Substitutions in a minibinder against cytidylate kinase

The target was cytidylate kinase from Bacillota.

Target sequence: MDKTHGIIIFGANGSGKTTLGRELAGLLGFRHMDIEDYYFEKSEIPYTVKRSRKDCLELMLSDIEKYGSFVITAVTGDFGDEIQRLYELAVGITAPHEVRMSRIKQRSREKYGDRVCKGGDMYEQEQQFFDFAAARSLSGIGEWAETLTCPVMYVDGTVDWHINAAAIAERFSALIKDRDEM

Starting binder sequence: MSEEEYRKLRERIKKELEEQIEEWFSEEEKEFARFQIERALEAVKKIEEELSPEEIEARLKFVFGEIRYKIYKW

Here is the predicted structure of the unmutated complex.
């Protein structure tokens, strides 16, 4: 039975975790688990069919079994005991408040265009999201990370993702080598 | 559809989404999610006579999907 390898990249909104996670998964040949694919059933009208939390977690486990190894990106990795036990390395990514807010606003405009501009039908929702992201407590992220039993490392989200991905891949390889030599 | 039928539809979908908010989110996240849903309901109400019941439901559930995306991924 092939071993399942799991990495969780966690951090506050706008820290750079999504780009890092996607690229790291490509580098390692691991499945990048985009959480969006698990929250909704595929349908012609997106987001029209919902999954319960139970069904979402079952689908995540099914994909982990199918693909073997994964990189998840999330604010915290609280996806239930069966998934959390598979984390072999947790990577916390941080960035200064101003950098995170700038990235969130830029991504919002890139994703939604004029809908999030003044006069658009998503303007008020998106302004409230920026306020939420700016005010969100970071202590809960740290508290969740303290529950982890796997090694935790931290990277600077303002550093070029190539550097961060290489550092993560090196740390992960060393952890697996040490475990296998026991 | 009558105004009362539209109201009942919006209330049913809101109840379903509020149940999911309770299932998925921490207390801090619930305040954010409830505001987003309320704004979406107001936006749909303004144009609901131009939409089928299925289109109304799809738009509101789309907003919930974006909330989860922002909380868990961004």
């Amino acid at each position: 039975m092939d071993k399942t390898h799991g990495i969780i990249i966690f951090g506050a909104n706008g820290s750079g975790k999504t780009t890092l996670g996607r690229e790291l998964a490509g580098l390692l040949g691991f499945r990048h688990m985009d959480i969006e694919d698990y929250y909704f059933e595929k349908s012609e009208i997106p987001y029209t069919v919902k999954r319960s939390r139970k069904d979402c977690l079952e689908l995540m486990l099914s994909d982990i079994e199918k693909y073997g190894s994964f990189v998840i990106t999330a604010v915290t990795g609280d996806f239930g005991d069966e998934i959390q036990r598979l984390y072999e390395l947790a990577v916390g990514i941080t960035a200064p408040h101003e950098v995170r807010m700038s990235r969130i606003k830029q991504r919002s405009r890139e994703k939604y265009g004029d809908r999030v501009c003044k006069g658009g039908d998503m303007y008020e929702q998106e302004q409230q999201f920026f306020d939420f992201a700016a005010a969100r407590s970071l202590s809960g992220i740290g508290e969740w990370a303290e529950t982890l039993t796997c090694p935790v490392m931290y990277v600077d989200g303002t550093v070029d993702w190539h550097i961060n991905a290489a550092a993560i891949a090196e740390r992960f390889s060393a952890l697996i080598k040490d475990r296998d030599e026991m | 559809m009558s105004e009362e039928e539209y109201r009942k539809l919006r209330e049913r979908i809101k109840k379903e989404l509020e149940e999911q908010i309770e299932e998925w989110f921490s207390e801090e996240e619930k305040e954010f999610a409830r505001f987003q849903i309320e704004r979406a309901l107001e936006a749909v109400k303004k144009i609901e006579e131009e939409l089928s019941p299925e289109e109304i439901e799809a738009r509101l559930k789309f907003v919930f999907g974006e909330i989860r995306y922002k909380i868990y991924k961004w």

All structures and binding effects described here came from computation rather than measurement.

In round 1, the sequence containing R39K, K70F and W74F was predicted to bind more loosely than the starting design, which remained the template, meaning the best design so far. The substitutions swapped one positive side chain for another in helix 2, removed a charge from helix 3 and shrank the terminal aromatic ring. Neither sequence could be placed reliably on the target, so contacts offered no explanation.

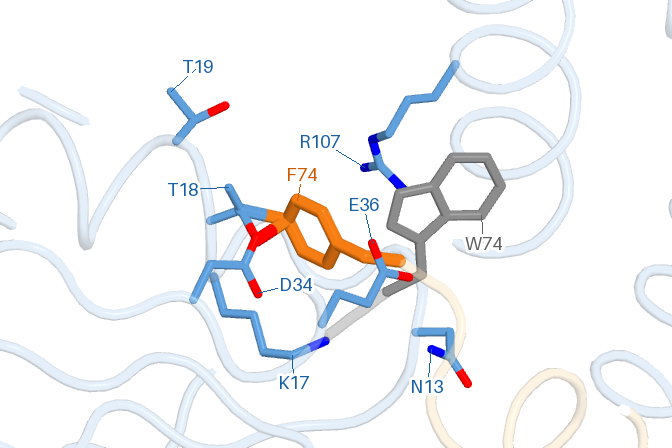
W74F near target K17, D34, E36 and R107, with the old side chain in gray, the new one in orange and target residues in blue. Throughout, dashed lines are the polar contacts of just the one model drawn; a bond that most other predictions lack is treated as absent in the text.

Carrying A58I, E66K and K70R in round 2, the binder was predicted to be weaker than the template. All three lay in helix 3, and E66K reversed a charge. The binding mode was still uncertain, and no single substitution could be blamed.

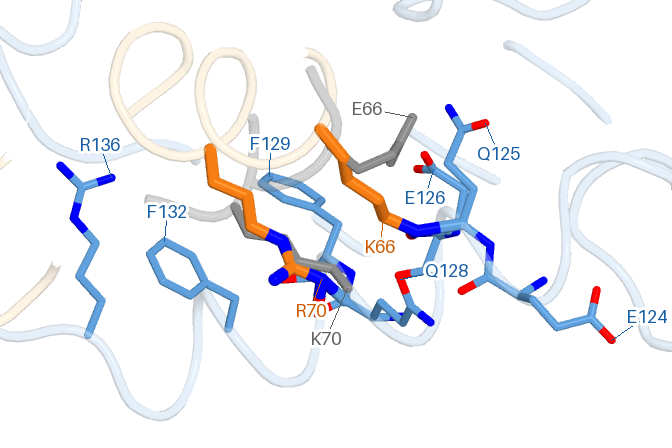
E66K and K70R, with the old binder laid onto the new pose near target E124, E126, F129 and F132.

In round 3, R68F was expected to make the binder more potent at binding the target. The complex now had a well-defined arrangement, with F68 in helix 3 resting against target Y39, F40 and K50. A phenyl ring probably suited those aromatic neighbors better than arginine, whose charge may also have been unwelcome beside the lysine. This variant became the template.

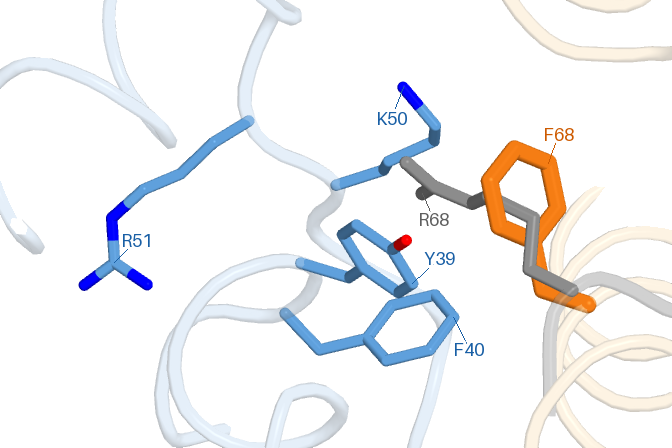
R68F beside target Y39, F40, K50 and R51.

In round 4, the sequence containing E66V bound far more loosely than the template in the prediction. E66 in helix 3 had formed a salt bridge with target K111 and had both touched and hydrogen-bonded to target Y112. Valine could supply neither polar interaction, a likely reason the variant had no clear placement.

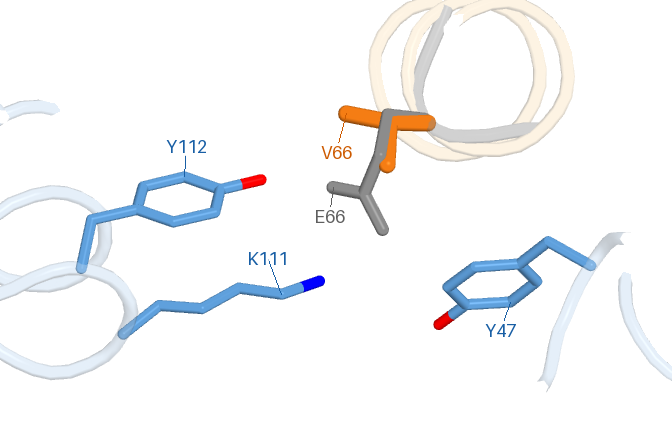
E66V, with the variant laid onto the earlier design's pose near target Y47, K111 and Y112.

With G65Y, F68D and W74Q in round 5, the binder was modelled as much weaker than the template. G65 had only grazed target F40 and Y47. W74, in the terminal loop, had made a backbone hydrogen bond with target G14 and lain against target R107, S108, K111, Y112 and F129. No dependable complex emerged, plausibly because the rings of both F68 and W74 were gone, although added bulk at position 65 could also have mattered.

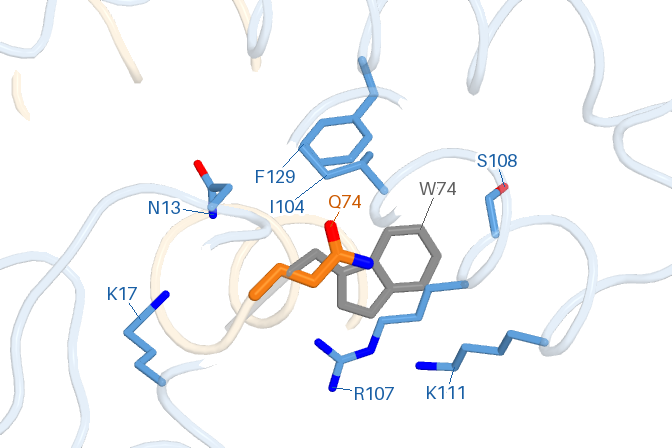
W74Q among target R107, S108, K111 and F129.

In round 6, F32N was predicted to render the binder far less potent than the template. F32 in helix 2 had nestled against target Q128, F129 and F132. Small, polar asparagine was presumably a poor cover for this largely aromatic patch, and the binder's position became uncertain.

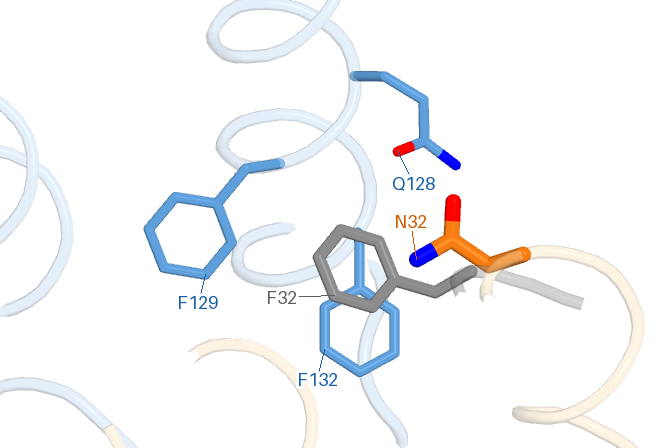
F32N, with the variant laid onto the earlier design's pose near target Q128, F129 and F132.

The round 7 sequence, containing W24H, E28K and Q36L, was computed to bind much more loosely than the template. W24 in helix 1 had contacted target Y39, R53 and C56. In helix 2, E28 had touched target F132 and R136, while Q36 had hydrogen-bonded to target Q128 and the backbone of target Q125. The variant lacked a convincing fit, and the smaller ring, the positive charge near an arginine or the missing amide could each have contributed.

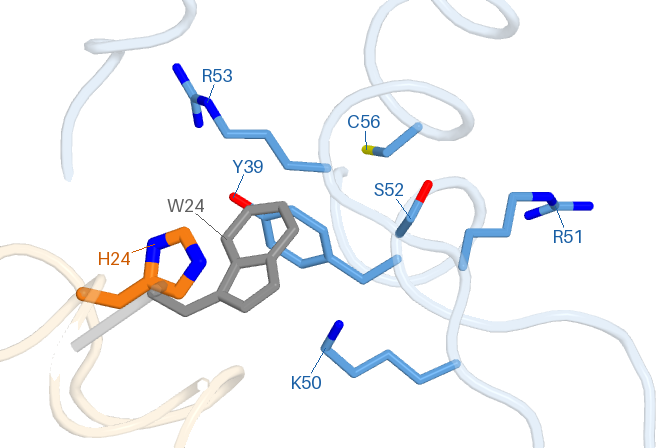
W24H beside target Y39, R53 and C56.

Carrying F32V, G65Y and K73T in round 8, the binder was expected to be far weaker than the template. The substitutions removed the ring facing target F129 and F132, added bulk near target F40 and Y47, and took away the lysine that had formed salt bridges with target D34 and E36. New contacts could not be assigned. Round 6 made the loss of F32 a reasonable suspect, but this combination did not isolate it.

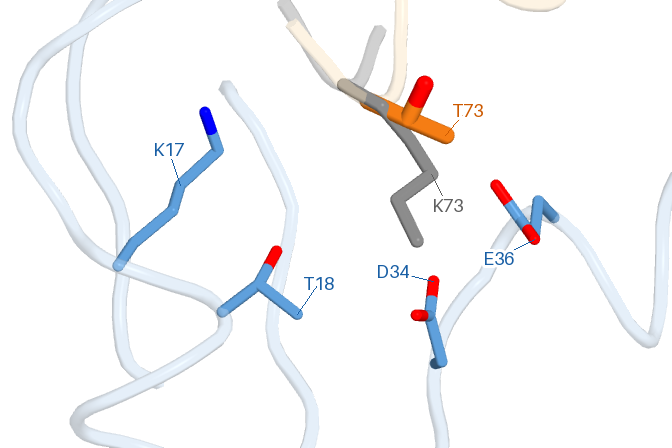
K73T near target K17, T18, D34 and E36.

In round 9, Y69E made the binder far more potent than the template in the prediction. Y69 in helix 3 had leaned on target E36. Glutamate kept that contact and added a salt bridge to target K111, already the partner of binder E66, and this charge pairing probably drove the gain. Elsewhere, binder Q20, E23 and F68 picked up contacts with target Y39, S52 and E36, respectively. Y69E joined R68F in the template.

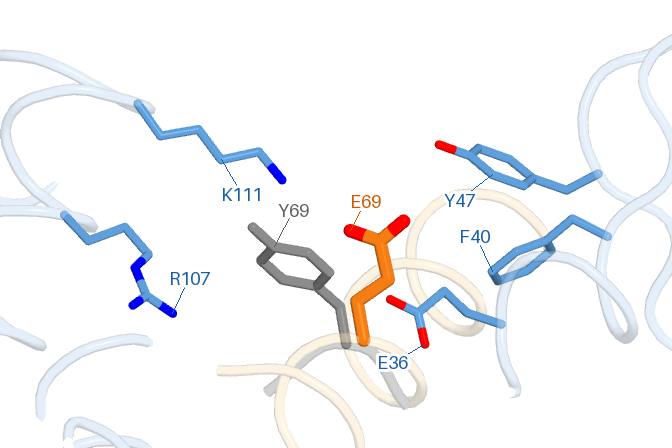
Y69E among target E36, Y47, R107 and K111.

In round 10, the sequence containing E23D, E29W and F35K was predicted to bind far more loosely than the template. E23 had touched target S52 and R53 and hydrogen-bonded to the latter's backbone, whereas the shorter aspartate hardly reached that arginine. W29 spread over target F129, F132, A133 and R136 but gave up the salt bridge that E29 had made with target R136. F35 had covered target Q128, while K35 only brushed target F132. Binder Q36 also lost its hold on target Q125, so the extra tryptophan surface apparently could not repay the combined losses.

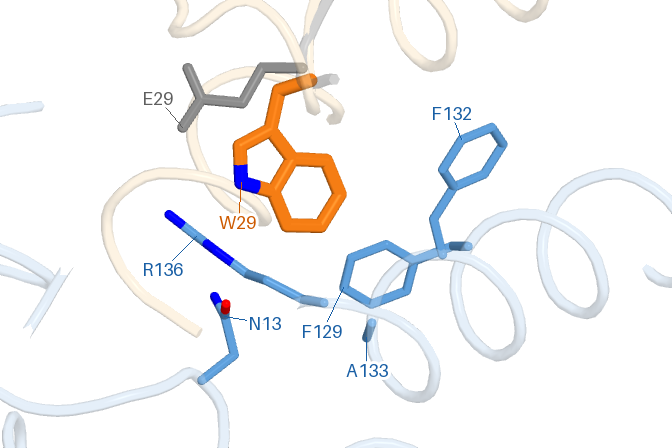
E29W beside target F129, F132, A133 and R136.

With W74Y in round 11, the binder was modelled as weaker than the template. Tryptophan had lain against target R107, S108, K111 and F129, and of these tyrosine kept only R107. Backbone hydrogen bonds to target G14 and R107 gave way to one with target N13. The site seemed to need the broad indole surface, since a smaller aromatic ring did not stand in for it.

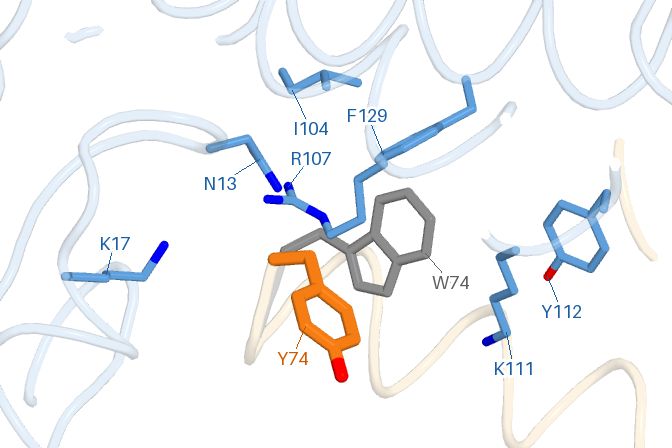
W74Y near target N13, R107, K111 and F129.

In round 12, K70I was expected to leave the binder far less potent than the template. K70 in helix 3 had paired with target E126 in a salt bridge, rested on target F129 and hydrogen-bonded through its backbone to target N13. Isoleucine offered hydrocarbon surface without the reach or charge, which may explain why no reliable binding mode remained.

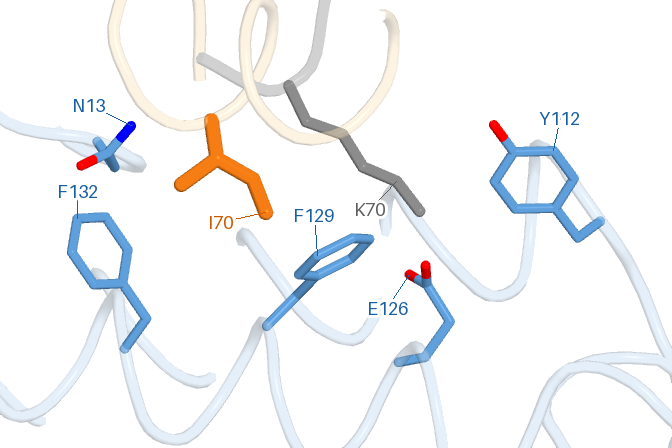
K70I among target N13, Y112, E126 and F129.

The round 13 sequence, containing W24Y, K70Y and K73R, was computed to bind much more loosely than the template. W24Y shrank the ring that had met target I35, Y39, R53 and C56, and K70Y removed the charge facing target E126. K73R preserved the positive charge that had paired with target D34 and E36. The variant could not be positioned with confidence, though the result was consistent with the sensitivity of K70 in round 12.

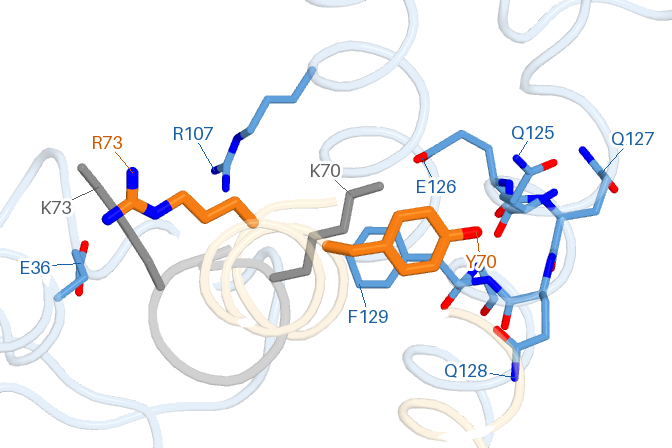
K73R and K70Y, with the variant laid onto the earlier design's pose near target E36, R107, E126 and F129.

Carrying W24Q, F32Q and Y72F in round 14, the binder was predicted to be much weaker than the template. Q24 touched only target K50, abandoning the tryptophan's site. Q32 still met target F129 and F132 but lost target Q128, and F72 made no consistent contact where Y72 had touched target I35. Binder Q20 and E23 also lost contacts with target Y39 and S52, respectively, suggesting that helix 1 had loosened.

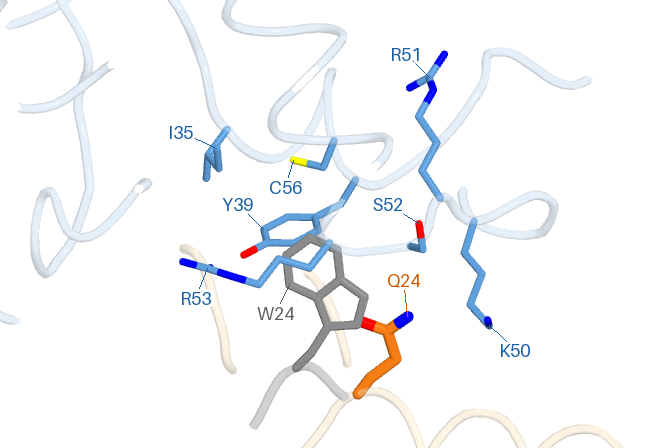
W24Q near target I35, Y39, K50, R53 and C56.

In round 15, F62G, K73G and W74Y rendered the binder far less potent than the template in the prediction. F62 had sat against target Y47, which glycine scarcely reached. G73 lost the salt bridges to target D34 and E36 and merely skimmed target K17 and T18. Y74 contacted target I104, R107 and F129 but no longer S108 or K111. Besides removing contact surface, the two glycines may have destabilized helix 3, adding to the cost already seen for W74Y alone.

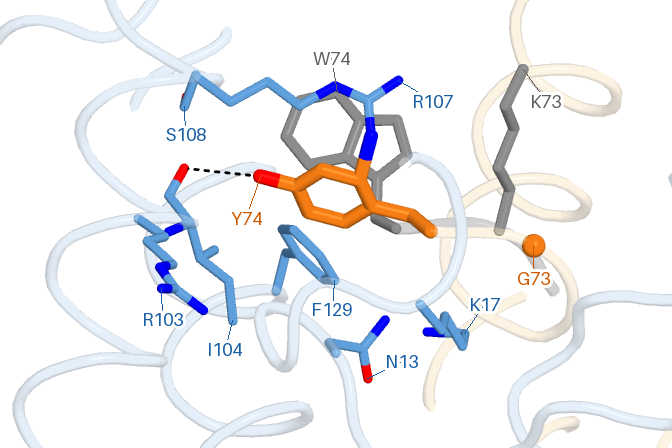
W74Y and K73G, shown with target K17, I104, R107 and F129.

In round 16, the sequence containing Q20E, Q36E and K70R was modelled as binding more loosely than the template. E20 kept its hydrogen bond to target Y39 and added a salt bridge to target K50, while R70 retained the lysine's partners and also reached target Y112. E36 of the binder, however, lost the hydrogen bonds to target Q125 and Q128. Unlike glutamine, a charged glutamate cannot donate a hydrogen bond to a backbone carbonyl, and that loss may have outweighed the gains, though it was not tested alone.

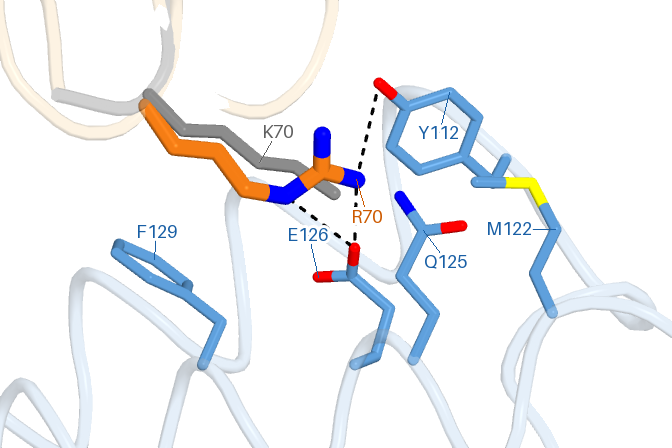
K70R beside target Y112, E126 and F129.

Carrying E28Y, K61Q and K73T in round 17, the binder was predicted to be stronger than the template. E28 had made only glancing contacts, whereas Y28 lay against target F132, A135 and R136 and hydrogen-bonded to the backbones of target F132 and R136. Q61 traded a faint touch on target Y47 for contact with target K50, where a neutral side chain plausibly fitted better than another lysine. T73 stayed against target D34 and E36 without the salt bridges, and neighboring binder Y72 gained contact with target F79 and a backbone hydrogen bond with target V75. All three substitutions were kept, with their individual contributions unresolved.

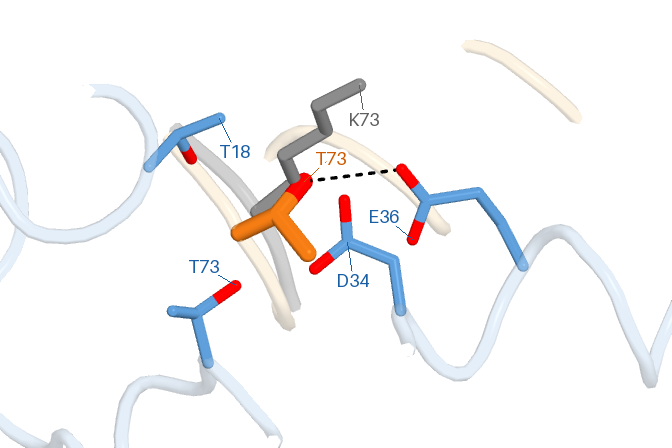
Binder K73T near the target's T18, D34, E36 and T73.

The best design overall combined E28Y, K61Q, R68F, Y69E and K73T, and it was predicted to bind far more tightly than the starting sequence.

Final binder sequence: MSEEEYRKLRERIKKELEEQIEEWFSEYEKEFARFQIERALEAVKKIEEELSPEEIEARLQFVFGEIFEKIYTW

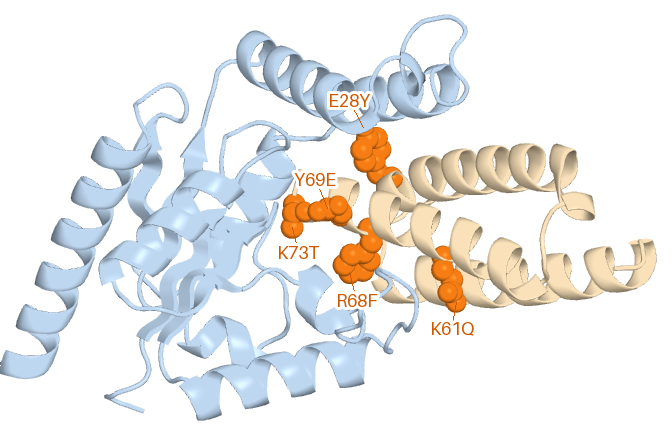
The whole final complex, with the target in pale blue, the binder in pale orange and side chains that differ from the start as orange spheres.

Taken together, the predictions favored a binder with large aromatic side chains supported by well-placed charges. Single substitutions gave the clearest evidence: phenylalanine at binder position 68 against target Y39 and F40, phenylalanine at 32 against target F129 and F132, and tryptophan at 74 against target R107, S108 and F129. They also favored glutamates at binder positions 66 and 69 for target K111, and a long positive side chain at 70 for target E126. Binder E69 ended up close to the like charge of target E36, which was apparently tolerated.

With less certainty, because the evidence came from combinations, the predictions favored tryptophan at binder position 24 near target Y39 and R53, glutamine at 36 for the backbone of target Q125, and tyrosine at 28 along target F132 and R136. The best design also kept E23, E29, F35 and F62 at the interface, but did without a positive charge at 73. The changes to avoid, on this computed evidence, were shrinking the aromatic anchors or making them polar, and replacing the charges at 66 or 70 with hydrophobic side chains.